Mutations in a nanobody designed against an Enterococcus XRE family transcriptional regulator

The target, an XRE family transcriptional regulator from Enterococcus, is represented by this sequence: MDKGVADIVKIKQVLKQESVKSLVEGTGLSKSTISSLKSGTRKVEKLNLSAAIKLTEYSDQVFRPIIEIWGEKPKK

The starting binder is a nanobody (VHH) with this sequence: EVQLLESGGGLVQPGGSLRLSCAASGFTLSDYFMSWVRQAPGKGPEWVSGIRENGGYTYYADSVKGRFTISRDNSKNTLYLQMNSLRAEDTAVYYCARLEYDPSSGRYVPDYRGQGTLVTVSS

The site on the target has two parts. One is a largely polar helical surface formed by Val9, Lys10, Lys12, Gln13, Lys16, Ser59 and Asp60, with Asp7 in an adjoining loop. The other is a mostly hydrophobic loop near the C-terminus, comprising Phe63, Pro65, Ile66, Ile67, Glu68, Ile69 and Trp70.

All structures and effects on binding are computed rather than measured. Numbering is sequential along each chain and follows no antibody scheme. Each candidate is made from, and compared with, the best design so far, called the baseline.

The first candidate carries Tyr57Arg, in the binder's CDR2. The starting design cannot be placed reliably on the target, so the contacts of Tyr57 are unknown. In predicted binding, the baseline has the advantage over Tyr57Arg. The mutant's placement is also uncertain, leaving no structural explanation.

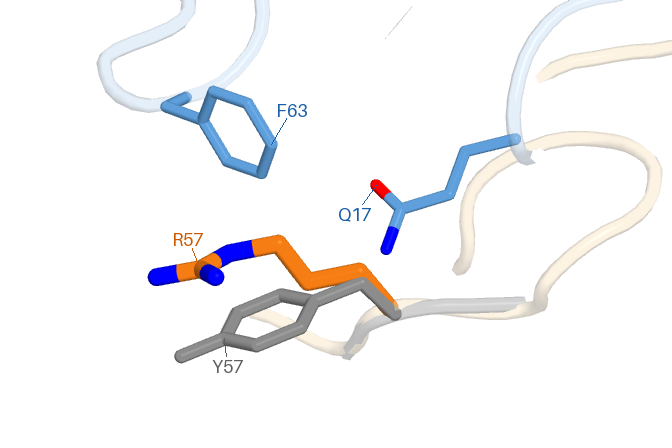
Tyr57Arg is shown with target Gln17 and Phe63, with the old side chain in gray, the new one in orange and target residues in blue. Here and below, any dashes link polar atoms that lie close in one sampled model; the text goes by what most predictions agree on, which may be fewer bonds.

Phe33Val replaces a CDR1 aromatic ring, whose partners are likewise undefined, with a small branched side chain. Its computed effect on binding is negative. No contacts can be assigned to Val33, although the loss of hydrophobic surface is a possible cause.

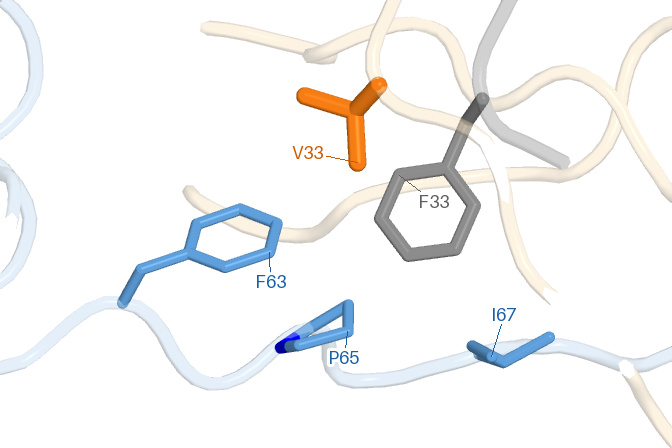
Phe33Val is shown with target Phe63, Pro65 and Ile67.

Consider Ser35Arg, at another CDR1 position with no established contacts. Relative to the baseline, predicted affinity is lowered. A long, charged side chain may be hard to fit in place of serine, but the modelled complex is too uncertain to confirm this.

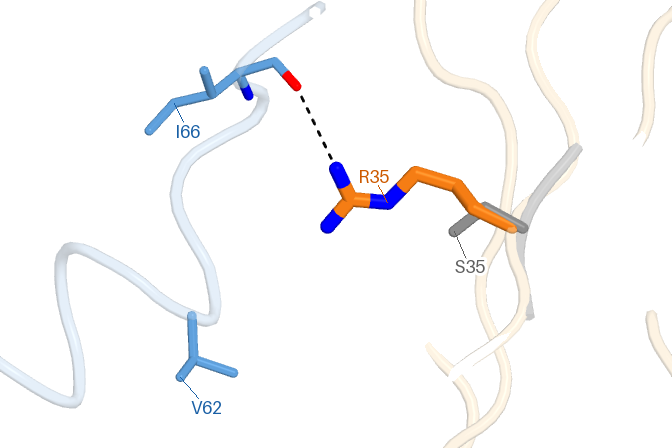
Ser35Arg is shown with target Val62 and Ile66.

Tyr57Leu exchanges the CDR2 tyrosine for an aliphatic side chain. The comparison of modelled binding favors the baseline. Leu57 has no dependable contacts to examine, but hydrophobicity alone appears insufficient to replace tyrosine here.

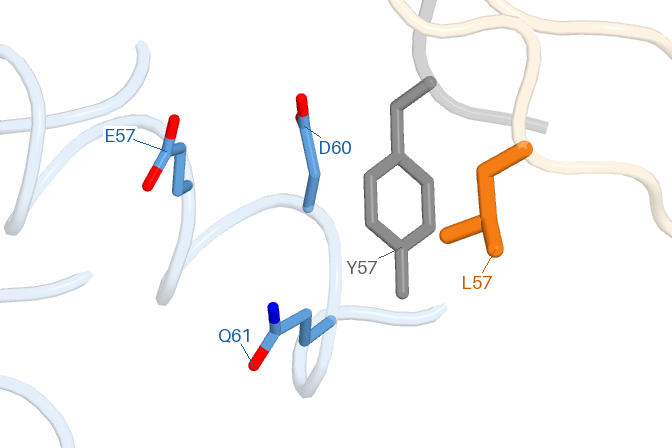
Tyr57Leu is shown with target Glu57, Asp60 and Gln61.

Tyr57Lys puts a flexible, positively charged side chain at the same position. The predicted effect on binding is negative, and the binding mode remains unresolved. Arginine, leucine and lysine all replace a rigid ring with a more flexible chain, which may be their shared drawback.

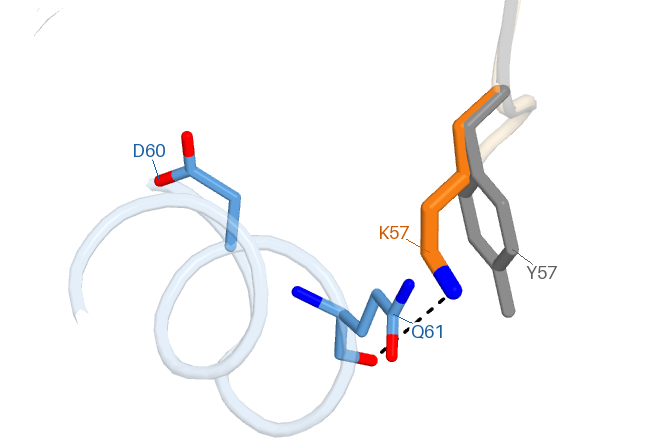
Tyr57Lys is shown with target Asp60 and Gln61.

Tyr108Ile removes an aromatic ring from CDR3, again at a position whose partners are undetermined. Expected affinity falls below that of the baseline. No reliable complex is available to explain the result, and the starting design remains the baseline.

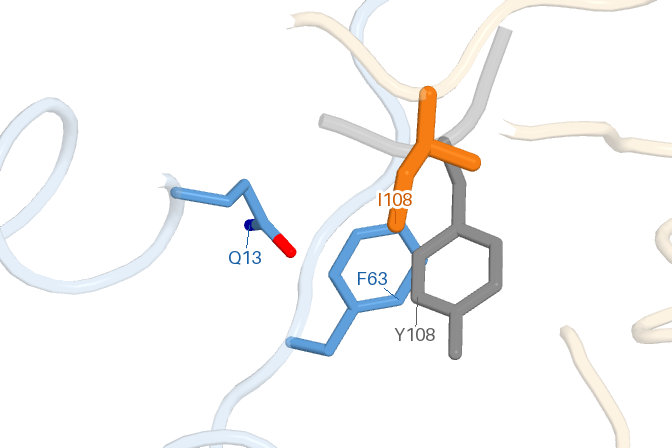
Tyr108Ile is shown with target Gln13 and Phe63.

Asn54Arg + Tyr59Val changes two CDR2 residues, neither with known contacts. Against the baseline, this candidate has a large advantage in predicted binding, and both mutations are carried forward. The binder now takes a defined position, with Val59 against target Gln61 and Val62, while Arg54 finds no consistent partner. The smaller residue at 59 may let CDR2 approach the target more closely, but the contributions of the two mutations cannot be separated.

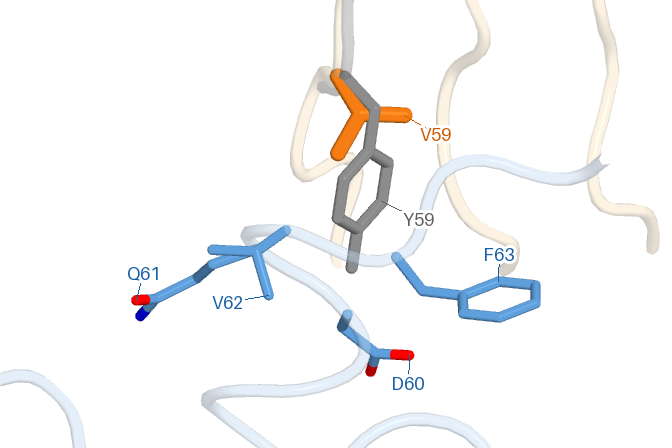
Tyr59Val is shown with target Asp60, Gln61, Val62 and Phe63.

Tyr108Pro alters a CDR3 residue that, in the new baseline, rests against target Phe63. The computed effect on binding is strongly negative, and the binder no longer has a reliable placement. Proline removes the aromatic ring, constrains the backbone and lacks an amide hydrogen. Since isoleucine also fares worse than tyrosine, loss of the ring is the simplest common explanation.

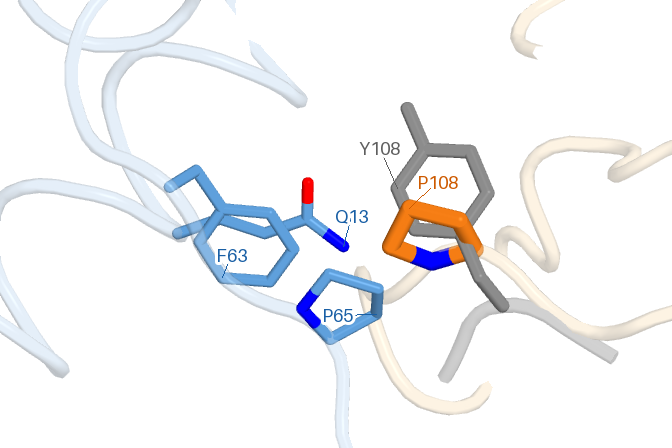
Tyr108Pro is shown with target Gln13, Phe63 and Pro65.

Consider Leu99Phe, in CDR3, where the leucine touches target Pro65 and Ile67. Predicted affinity is greatly raised, and this candidate becomes the baseline. Phe99 lies against Ile67, and the binder shifts on the target. Binder Phe33 gains contact with target Phe63 and Ile67, and framework Pro45 with target Ile69. In exchange, binder Gln39 loses its hydrogen bond to target Trp70, and binder Trp47 leaves target Arg64 and Pro65. The larger, flat side chain probably helps seat the hydrophobic loop more favorably, so the benefit may be spread across the interface.

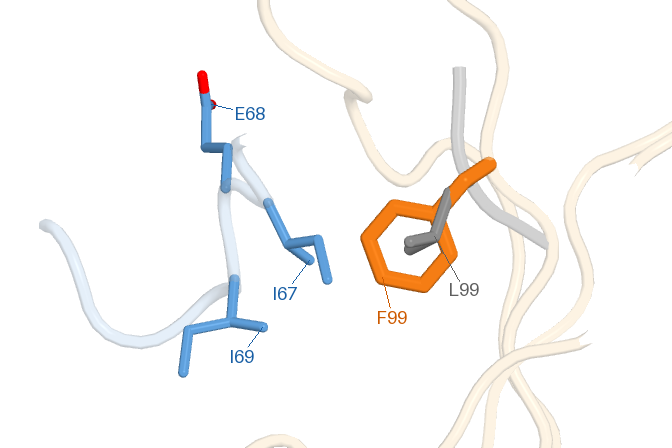
Leu99Phe is shown with target Ile67, Glu68 and Ile69.

Phe99Met + Tyr101Gln replaces two CDR3 aromatics, Phe99 on target Ile67 and Tyr101 on the target's helical Val9 and Gln13. In modelled binding, the baseline leads by a wide margin. Met99 still reaches Ile67, but Gln101 only grazes Gln13. Packing is also lost between binder Ala97 and target Trp70, and between binder Pro110 and target Glu68. The rings may brace CDR3 across both parts of the site, though either mutation could account for most of the loss.

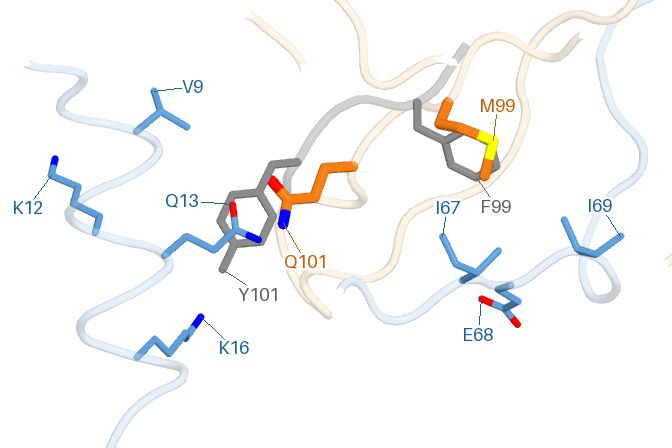
Phe99Met + Tyr101Gln is shown with target Val9, Lys12, Gln13, Lys16, Ile67, Glu68 and Ile69.

Arg52Ile places a branched hydrocarbon side chain in CDR2. Arg52 forms a salt bridge with target Asp60 and hydrogen bonds with target Gln13 and Ser59, including the Ser59 backbone. It also lies against target Phe63 and Lys10, despite sharing the lysine's charge. The predicted effect on binding is strongly negative, and the mutant has no well-defined position. Isoleucine can make none of the arginine's polar side-chain interactions, which is the likely cause.

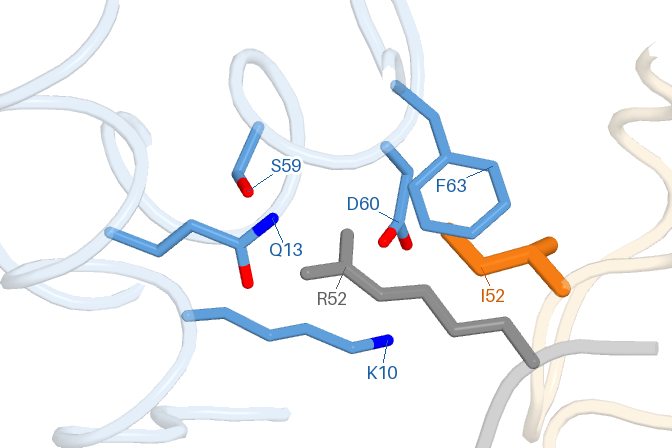
Arg52Ile is shown with target Lys10, Gln13, Ser59, Asp60 and Phe63.

Arg52Ser offers the same target residues a small polar group. Computed affinity drops far below the baseline, again without a dependable binding mode. Serine can form hydrogen bonds, but it is uncharged and probably too short to span the arginine's partners.

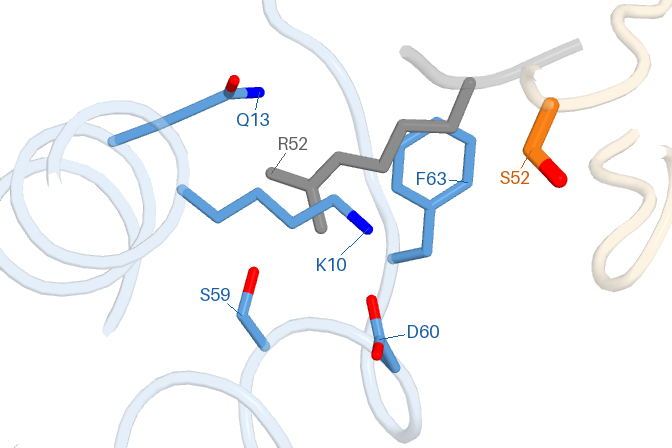
Arg52Ser is shown with target Lys10, Gln13, Ser59, Asp60 and Phe63.

Arg52Tyr replaces that arginine with a side chain combining bulk and a hydroxyl group. Predicted binding heavily favors the baseline, and no contacts can be assigned to Tyr52. Together, the three replacements suggest that this position depends on arginine's combination of reach, positive charge and multiple hydrogen-bond donors.

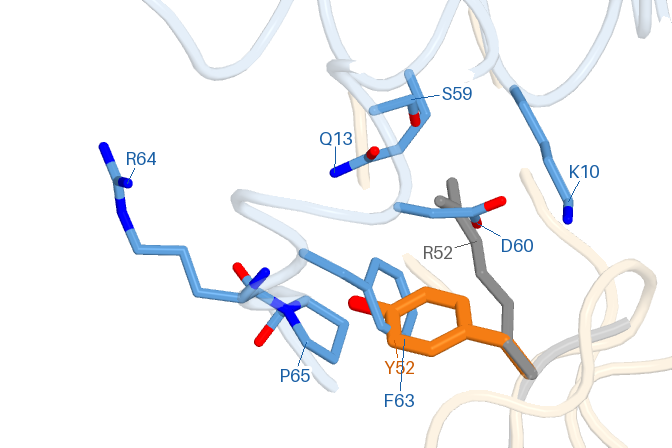
Arg52Tyr is shown with target residues including Lys10, Gln13, Ser59, Asp60 and Phe63.

Phe33Trp enlarges the CDR1 ring that sits against target Phe63, Pro65 and Ile67. The modelled effect on binding is large and negative. Trp33 keeps Phe63 and Pro65 but loses Ile67. Binder Tyr108 gains a hydrogen bond to target Gln13, while binder Tyr101 leaves target Val9 and the backbone of binder Ser104 loses its hydrogen bond to target Lys16. The indole seems too bulky to fit without disturbing CDR3.

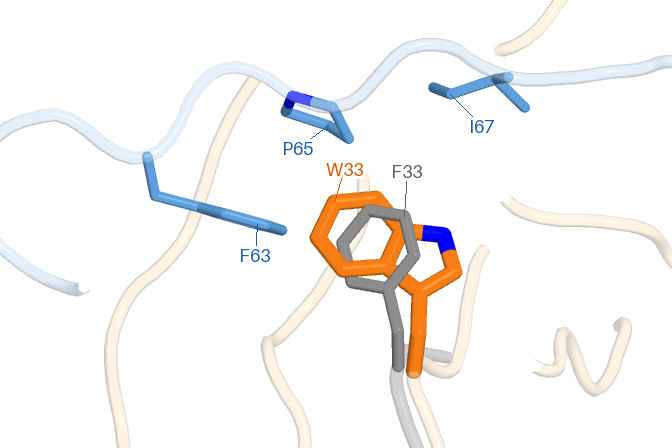
Phe33Trp is shown with target Phe63, Pro65 and Ile67.

Consider Tyr108Lys. In the current baseline, this CDR3 tyrosine contacts target Phe63 and Pro65, and its backbone forms hydrogen bonds with the backbone of target Ile66 and Glu68. Expected affinity is sharply lowered, and the binder's placement becomes uncertain. Lysine could in principle keep the backbone bonds, so the result points to the missing ring, as it does for isoleucine and proline.

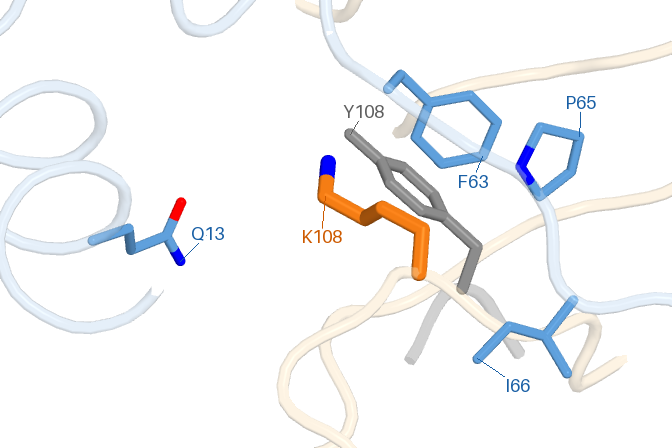
Tyr108Lys is shown with target Gln13, Phe63, Pro65 and Ile66.

Arg54Tyr changes a CDR2 arginine that now forms a salt bridge with target Asp7 and, through its backbone, a hydrogen bond with target Lys10. In computed binding, the advantage goes to the baseline. Tyr54 makes only glancing contact with either residue. A neutral ring cannot pair with the aspartate's charge, which probably explains the preference for arginine.

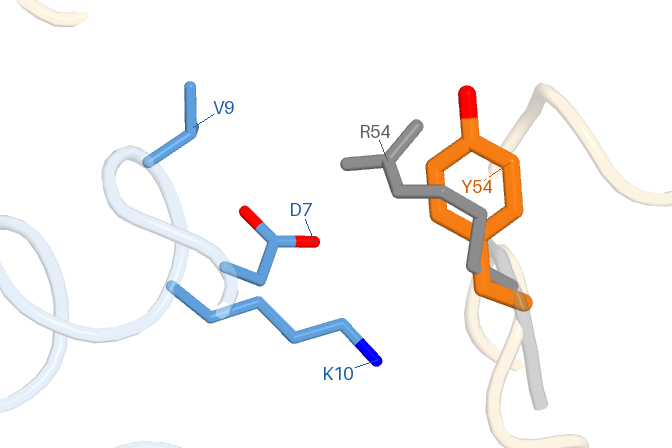
Arg54Tyr is shown with target Asp7, Val9 and Lys10.

Tyr57Pro replaces the CDR2 tyrosine, which in this baseline leans on target Asp60. The predicted effect on binding is positive, and the mutation is carried forward. Pro57 keeps the contact with Asp60 and also meets target Phe63. Its compact ring may fit closely while stiffening the loop that carries Arg52 and Arg54. Arginine, leucine and lysine offer no such constraint, although their results come from the starting design and are not directly comparable.

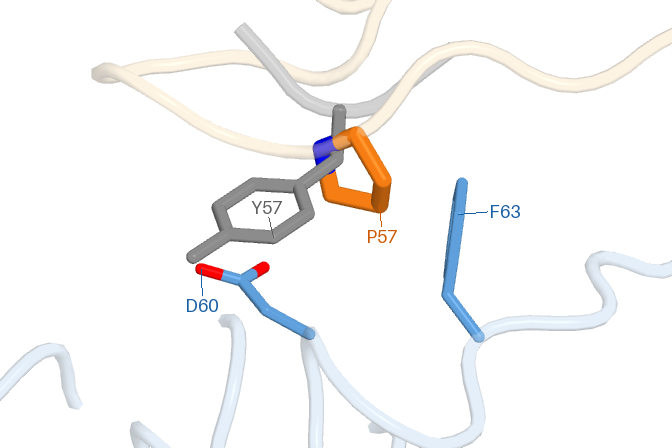
Tyr57Pro is shown with target Asp60 and Phe63.

Phe33Val is made again, now in a baseline where Phe33 contacts target Phe63, Pro65 and Ile67. Modelled affinity is greatly lowered. Val33 only brushes Phe63, and although binder Tyr108 picks up target Ile67, the backbone of binder Pro103 loses its hydrogen bond to target Lys16. With valine apparently too small and tryptophan too large, phenylalanine seems well matched to the space.

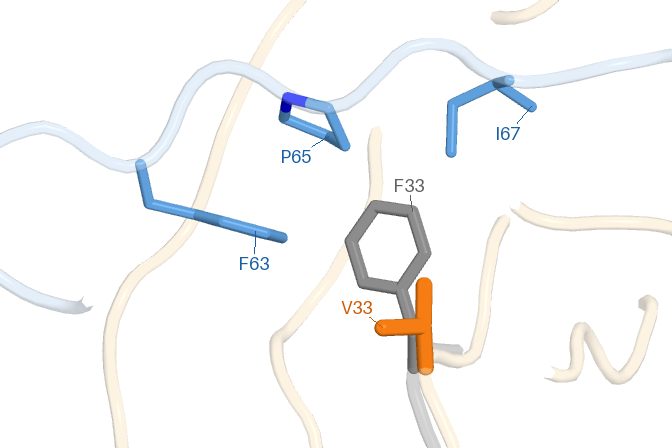
Phe33Val is shown with target Phe63, Pro65 and Ile67.

The best design overall carries Asn54Arg + Tyr57Pro + Tyr59Val + Leu99Phe. It has a confidently modelled interface and is predicted to bind far better than the starting design. Its sequence is: EVQLLESGGGLVQPGGSLRLSCAASGFTLSDYFMSWVRQAPGKGPEWVSGIRERGGPTVYADSVKGRFTISRDNSKNTLYLQMNSLRAEDTAVYYCARFEYDPSSGRYVPDYRGQGTLVTVSS

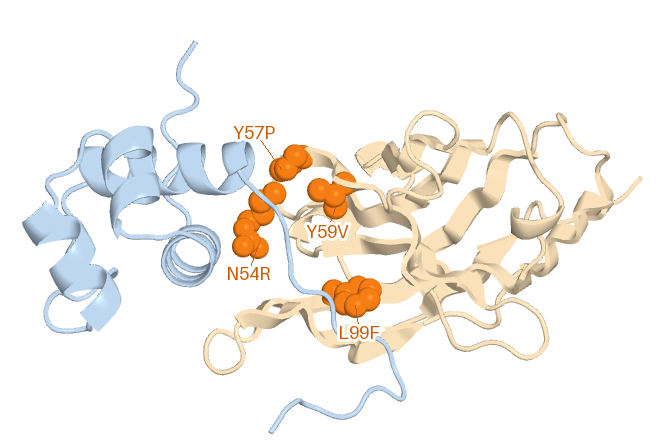
The whole final complex is shown with the target in pale blue, the binder in pale orange and the side chains that differ from the start as orange spheres.

The predictions favor a binder that covers the target's hydrophobic loop with well-fitted aromatic rings: Phe33 against Phe63, Pro65 and Ile67, Phe99 against Ile67, and Tyr108 against Phe63 and Pro65. The backbone of Tyr108 also pairs with that loop, and compact binder residues Pro57 and Val59 add packing around target Phe63. The binder's framework extends the surface, with Trp47 on target Ile67 and with Val37, Pro45, Tyr95 and Arg113 joining CDR3 Ala97 and Pro110 around target Trp70, although no candidate tests these positions.

On the helical side, the predictions favor complementary charge and hydrogen bonding. Binder Arg52 engages target Gln13, Ser59 and Asp60, while binder Arg54, whose replacement costs less, pairs with target Asp7. In CDR3, Tyr101 covers target Val9 and Gln13, and the backbone at Pro103 and Ser104 forms hydrogen bonds with target Lys16. The predictions disfavor neutral residues in place of either arginine, a smaller or larger side chain at 33 and, at least in the starting design, flexible side chains at 57. They also disfavor giving up the aromatic ring at 108 or 99, and possibly at 101, which is changed only together with 99.